The target is a bacterial DUF6917 domain-containing protein.

Target sequence: MNPQEDGDKLTVTGRLVKILVHRREDRGMSVDEWASRCVRSGEVHELVTTDQHDTTTGARVDRVGFLGFVEISEAGVVDRGDPVVIDGKRVGSVLGFDSCHFPNHYNILIAVDATVTGRELGLTPDMKVSIGPQP

Starting minibinder sequence: SRERLEAILSQQFEDAMELIRNRAASGRALWRFIRNYARIVRRKFPRNRRLRRQIRRLRRAVRRA

The two are predicted to dock like this:
Amino acid sequence: MNPQEDGDKLTVTGRLVKILVHRREDRGMSVDEWASRCVRSGEVHELVTTDQHDTTTGARVDRVGFLGFVEISEAGVVDRGDPVVIDGKRVGSVLGFDSCHFPNHYNILIAVDATVTGRELGLTPDMKVSIGPQP
Amino acid sequence: SRERLEAILSQQFEDAMELIRNRAASGRALWRFIRNYARIVRRKFPRNRRLRRQIRRLRRAVRRA
């Protein structure tokens, strides 16, 4: 692997395998210290929207809308700030991660202006999820 | 807790090595990840020799890939 010749970051992709429909006002998640995480093909992670944008380590995240679970197809690195696109439509950008379900999966926190759920976005299983640079 | 964070760091080390072996991430993205990994280790686990060796192994693996 030649870092200078690999160019810019490759996009992580996956597909939705479960849609979530609820929101919480008092969820109690916390933003992990990780600004980047490696994800491998076949891993299943949870997508969660929040309108709380504080990235200070341990910042409490209470207002959330749950989108669903993504199964990773094309592996890679997910970075804070990465655009999140589902079914060709931009949802928001990666805020960070919450590890409350470690080692089973992570919550990928998505910064949005107003929380949304998978139902409100009309998400369905098998929709494509892309995280990272967009063409 | 520190034990949980150490377990997360160990899992991320293995995940990163897997990405490197399979050429599943760009070098630029891997170097960014390693920089963040090293920052966390130096700040939270400055005297942990195993985690410091993991930083060196990651750097070596990316350079050789």
């Amino acid at each position: 692997m030649n870092p200078q010749e690999d160019g810019d970051k490759l996009t992580v992709t996956g597909r939705l395998v479960k849609i979530l429909v609820h929101r919480r006002e008092d969820r109690g998640m916390s933003v992990d210290e990780w600004a980047s995480r490696c994800v491998r093909s076949g891993e299943v992670h949870e997508l969660v929207t929040t309108d709380q944008h504080d990235t200070t380590t341990g910042a409490r995240v209470d207002r959330v809308g749950f989108l669903g679970f993504v199964e990773i197809s094309e592996a890679g690195v997910v970075d804070r700030g990465d655009p999140v696109v589902i079914d060709g439509k931009r949802v928001g950008s990666v805020l960070g991660f919450d590890s409350c379900h470690f080692p089973n999966h992570y919550n990928i926190l998505i910064a949005v202006d107003a929380t949304v759920t998978g139902r409100e976005l009309g998400l369905t299983p098998d929709m494509k999820v892309s995280i990272g640079p967009q063409p | 807790s520190r034990e949980r964070l150490e377990a997360i760091l160990s899992q991320q080390f293995e995940d990163a090595m897997e990405l490197i072996r399979n050429r599943a991430a760009s070098g630029r993205a891997l170097w960014r990840f390693i920089r963040n990994y090293a920052r966390i280790v130096r700040r939270k686990f400055p005297r942990n020799r195993r985690l410091r060796r993991q930083i060196r192994r990651l750097r070596r693996a990316v350079r050789r890939a």

None of these binders has been made or tested, and every structure and outcome here is a prediction.

## Step 1: Phe33Glu

Phe33Glu is far inferior by the score to the starting design, our first reference. Phe33, on the binder's second helix, rests against target Trp34, Ser36, Arg37 and Cys38. Glutamate loses Trp34 and only grazes the others. This patch probably needs a broad nonpolar face, which a small charged group cannot supply.

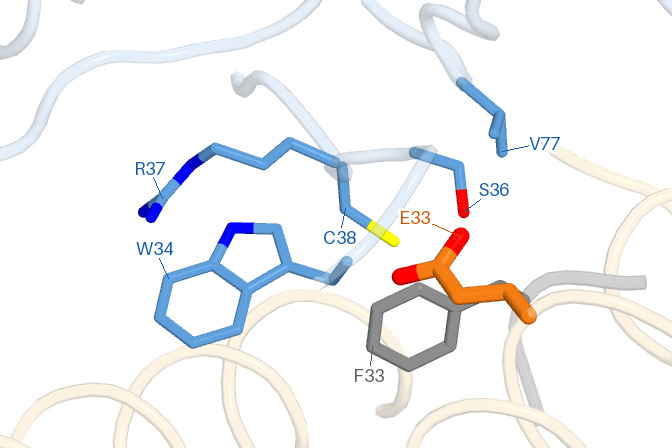
Phe33Glu, with the old side chain in gray, the new one in orange, and target Trp34, Ser36, Arg37, Cys38 and Val77 in blue. The close-ups each come from a single predicted structure, whose polar contacts are dashed; the text follows the consensus of the predictions, so the two can differ.

## Step 2: Ile40Leu

Predicted affinity decreases with Ile40Leu. Both side chains reach from the second helix to target Glu33 and Trp34, but other contacts suffer: binder Phe33 leaves Trp34, and binder Asn36 loses its hydrogen bond to the backbone of target Ala35. Leucine's different branching may alter how the helix sits.

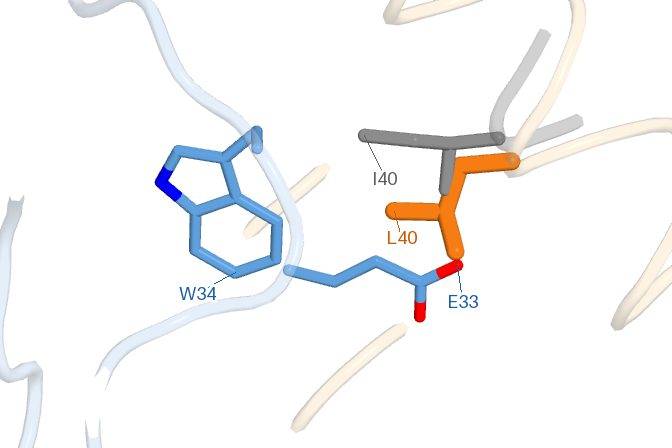
Ile40Leu beside target Glu33 and Trp34.

## Step 3: Leu19Thr

The calculation strongly disfavors Leu19Thr. From the first helix, leucine spans target Cys38, Ala75 and Gly76, whereas threonine reaches only Cys38. Binder Gln12 also loses its hydrogen bond to the Cys38 backbone. Threonine seems too short to fill this space.

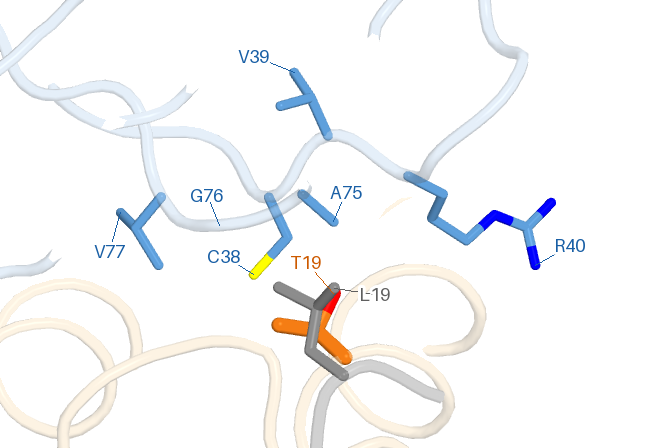
Leu19Thr near target Cys38, Ala75 and Gly76.

## Step 4: Ala65Leu

Ala65Leu leaves predicted affinity about the same. This is the binder's last residue, and neither side chain makes a lasting contact with the target, so the added bulk has little to work with. The starting design remains the reference.

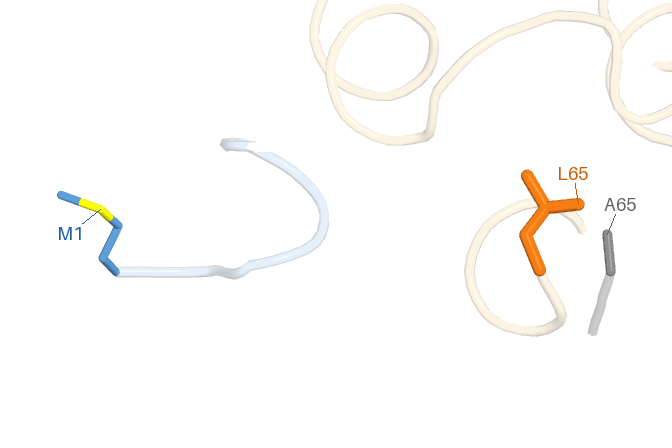
Ala65Leu, shown with target Met1.

## Step 5: Ala29Asp

With Ala29Asp, the design is expected to be a stronger binder, and it becomes the reference. Alanine on the second helix touches target Lys9 and Val77. Aspartate keeps both contacts while adding a salt bridge to Lys9 and a hydrogen bond to the backbone of target Leu10. Binder Ser26 and Arg28 also settle against that loop.

These gains apparently outweigh the nearby negative charge of target Asp79 and some losses elsewhere, including binder Gln12's hold on target Cys38.

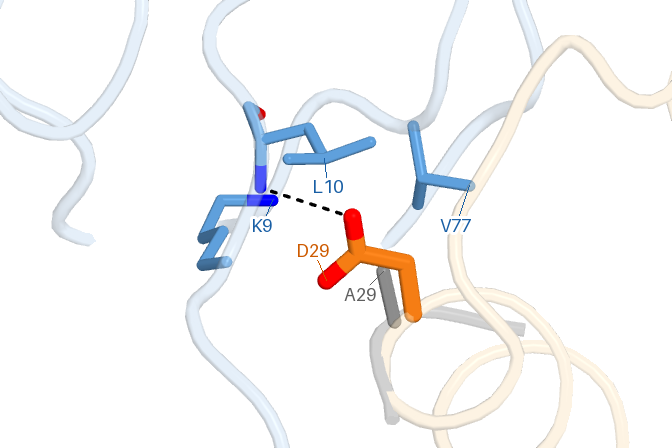
Ala29Asp with target Lys9, Leu10 and Val77.

## Step 6: Gln12Trp

Against the new reference, Gln12Trp sharply decreases predicted affinity. Glutamine on the first helix lies against target Trp34 and Arg37, and so does tryptophan. A salt bridge from binder Lys44 to target Glu33 disappears, but the contacts hardly explain so large a drop. The bulky ring may simply fit poorly.

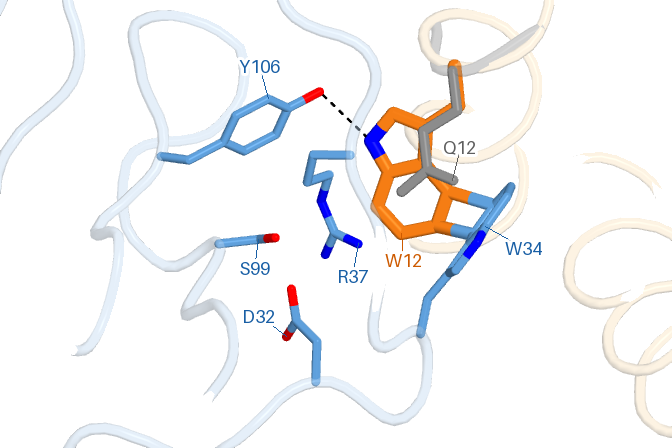
Gln12Trp among target Asp32, Trp34, Arg37, Ser99 and Tyr106.

## Step 7: Gln12Tyr

Gln12Tyr is heavily disfavored by the calculation. Tyrosine keeps glutamine's contacts with target Trp34 and Arg37 and even forms hydrogen bonds to both, so the contacts alone do not account for the result. Taken with tryptophan, it suggests that this position has trouble accommodating a large aromatic ring. Gln12 stays.

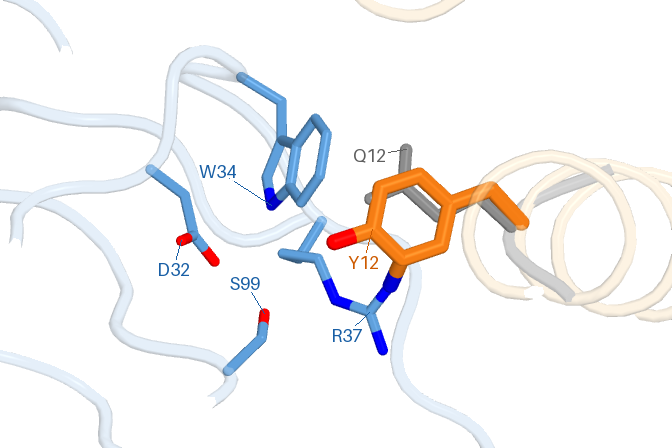
Gln12Tyr with target Asp32, Trp34, Arg37 and Ser99.

## Step 8: Asp29His

The Asp29His design is expected to be a much weaker binder. Histidine still touches target Val77 but gives up the salt bridge to Lys9 and the hydrogen bond to the Leu10 backbone. Binder Ser26 and Arg28 lose their packing against that loop too. The likely lesson is that aspartate's carboxylate anchors this region in a way a mostly neutral ring cannot.

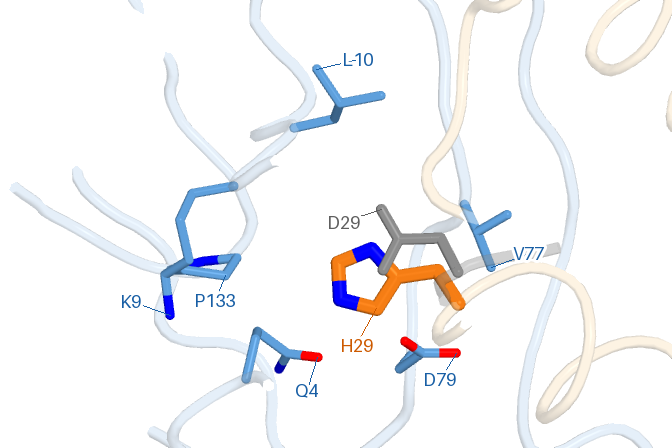
Asp29His near target Lys9, Leu10, Val77 and Asp79.

## Step 9: Ala16Ile

By the score, Ala16Ile is inferior to the reference. Alanine on the first helix only brushes target Cys38, and isoleucine makes fuller contact. However, binder Phe33 loses touch with target Ser36 and Cys38. The larger side chain may win its contact by crowding a more useful neighbor.

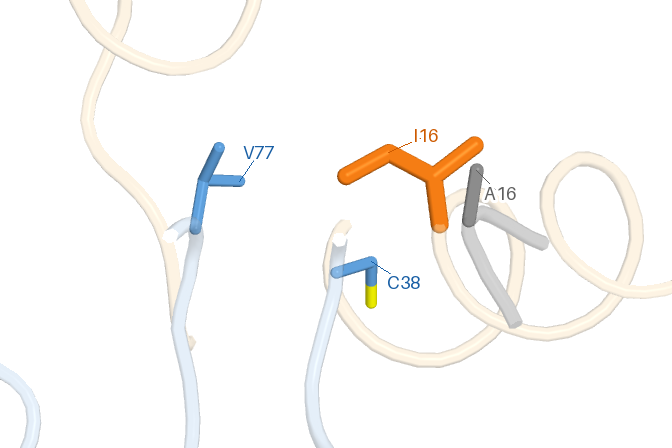
Ala16Ile beside target Cys38 and Val77.

## Step 10: Ile8Glu

Predicted affinity increases with Ile8Glu, which joins Ala29Asp in the reference. Isoleucine on the first helix sits against target Trp34 and Phe102. Glutamate preserves that packing and adds a salt bridge to target Arg37, plus hydrogen bonds to Trp34 and Ser99.

There are costs: target Asp32 and Glu33 place like charges nearby, and binder Arg43 and Lys44 lose their salt bridges to Glu33. Even so, satisfying the polar groups beside these aromatic rings appears to be worth more.

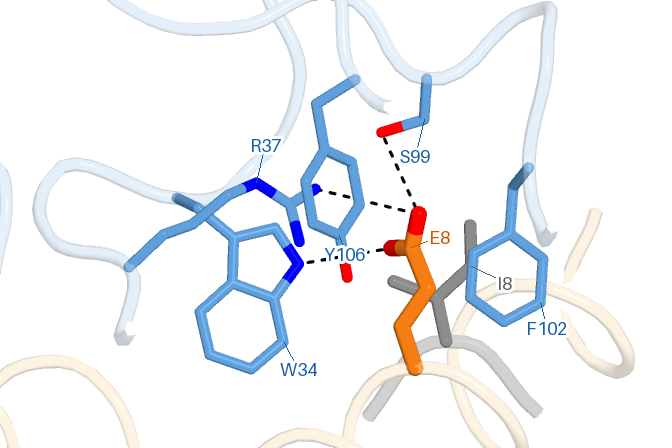
Ile8Glu among target Trp34, Arg37, Ser99, Phe102 and Tyr106.

## Step 11: Glu8Phe

Glu8Phe is far inferior by the score. Phenylalanine nestles among target Trp34, Arg37, Phe102 and Tyr106, but glutamate's salt bridge and hydrogen bonds are gone. Binder Asn36 also loses its bond to the backbone of target Ala35. Wider packing seems a poor substitute for the polar network, and Glu8 is retained.

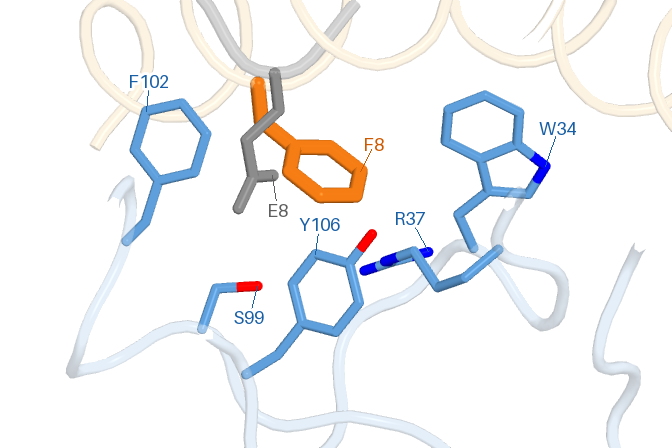
Glu8Phe with target Trp34, Arg37, Ser99, Phe102 and Tyr106.

## Step 12: Tyr37Phe

The calculation is essentially indifferent to Tyr37Phe. Either ring on the second helix leans on target Trp34, which suggests that tyrosine's hydroxyl contributes little. The reference keeps Tyr37.

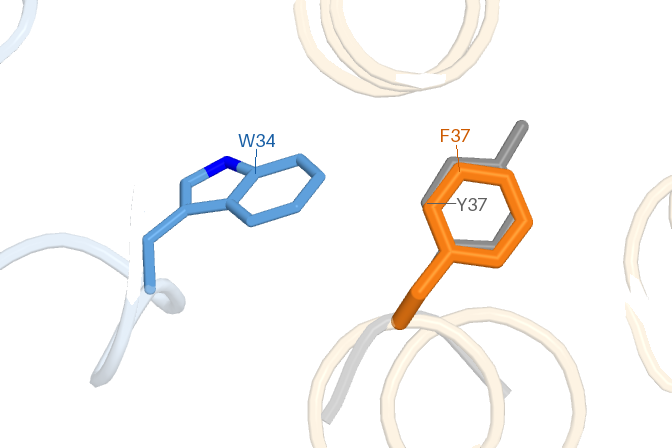
Tyr37Phe beside target Trp34.

## Step 13: Arg4Gln

Arg4Gln is about level with the reference by the score and is not carried forward. Near the start of the first helix, both residues form a hydrogen bond to the backbone of target Ser99 and touch Phe102. The job apparently calls for a hydrogen-bonding side chain, with the positive charge optional.

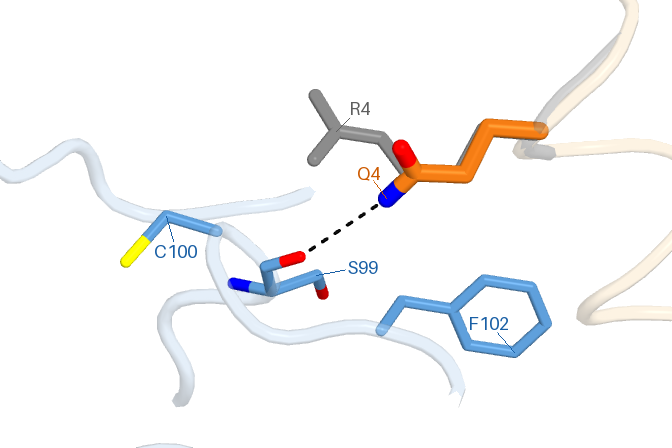
Arg4Gln near target Ser99, Cys100 and Phe102.

## Step 14: Arg35Lys

Predicted affinity holds roughly steady with Arg35Lys, so the reference stands. Arginine on the second helix forms a salt bridge with target Glu5, while lysine finds no stable partner. That bridge probably adds little, as is common for charge pairs that compete with water.

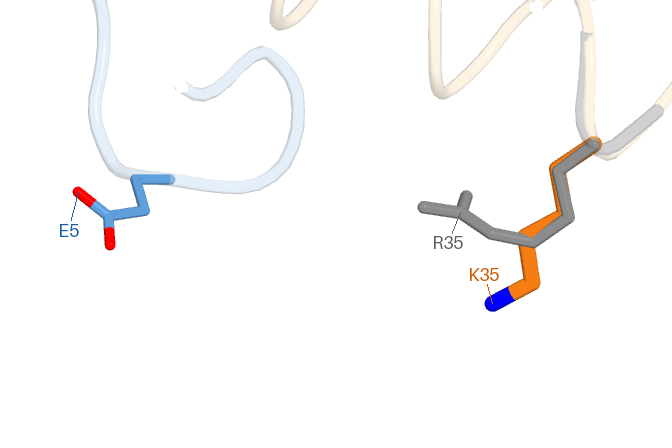
Arg35Lys, shown with target Glu5.

## Step 15: Trp31Leu

Trp31Leu is neither favored nor disfavored by the calculation, and it is not adopted. Tryptophan on the second helix touches target Gln4, whereas leucine makes no persistent contact. The bridge from binder Arg35 to target Glu5 also goes, again suggesting that these contacts near the target's N-terminus are dispensable.

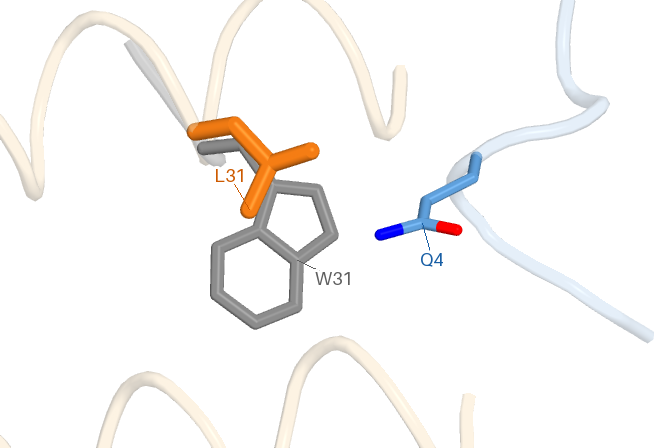
Trp31Leu, shown with target Gln4.

## Step 16: Leu19His

The Leu19His design is expected to bind about as well as the reference, which keeps leucine. Histidine retains target Cys38 and Gly76, trades Ala75 for Arg40, and adds hydrogen bonds to the backbones of Val39 and Gly76. Binder Glu18 meanwhile loses contact with Arg40. Since both leucine and histidine extend to Gly76 and threonine does not, reach may matter more here than hydrophobicity.

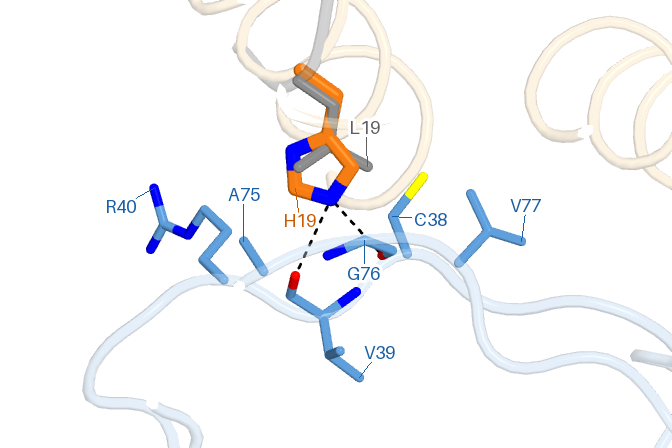
Leu19His among target Cys38, Val39, Arg40, Ala75 and Gly76.

## The resulting design

The best design carries Ile8Glu+Ala29Asp. It is far superior to the starting design by the score, and its interface is predicted with confidence.

Final sequence: SRERLEAELSQQFEDAMELIRNRAASGRDLWRFIRNYARIVRRKFPRNRRLRRQIRRLRRAVRRA

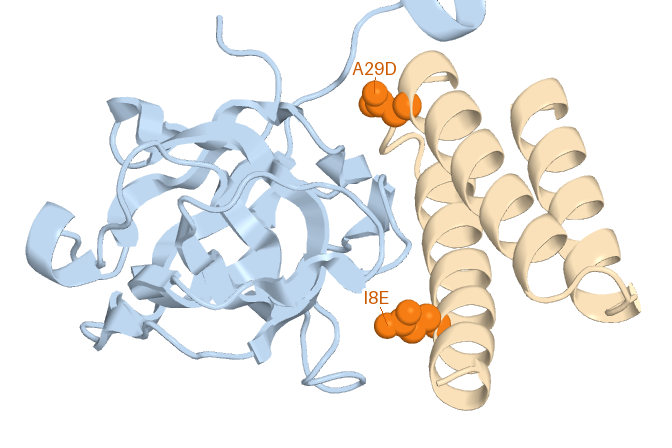
The whole final complex, with the target in pale blue, the binder in pale orange, and binder Glu8 and Asp29 as orange spheres.

## What this target wants

The predictions favor a binder that combines nonpolar packing with well-placed acidic side chains. Glu8 pairs with target Arg37 and Asp29 with target Lys9, and each also makes hydrogen bonds while preserving the packing of the residue it replaces. Around target Trp34 and the Ser36 to Cys38 strand, the preferred binder has phenylalanine at 33, isoleucine at 40, a slim glutamine at 12 and a small alanine at 16.

Other binder positions allow a choice: leucine or histidine at 19, tyrosine or phenylalanine at 37, and arginine or glutamine at 4. The changes tried at 31, 35 and 65 make little predicted difference.

The calculation disfavors replacing the acids at 8 and 29 with rings, putting glutamate at 33, shortening 19 to threonine, swapping in leucine at 40, and adding bulk at 12 or 16. Extra contacts alone are no guarantee of higher predicted affinity; they seem to help when the side chain's shape and charge also suit the site.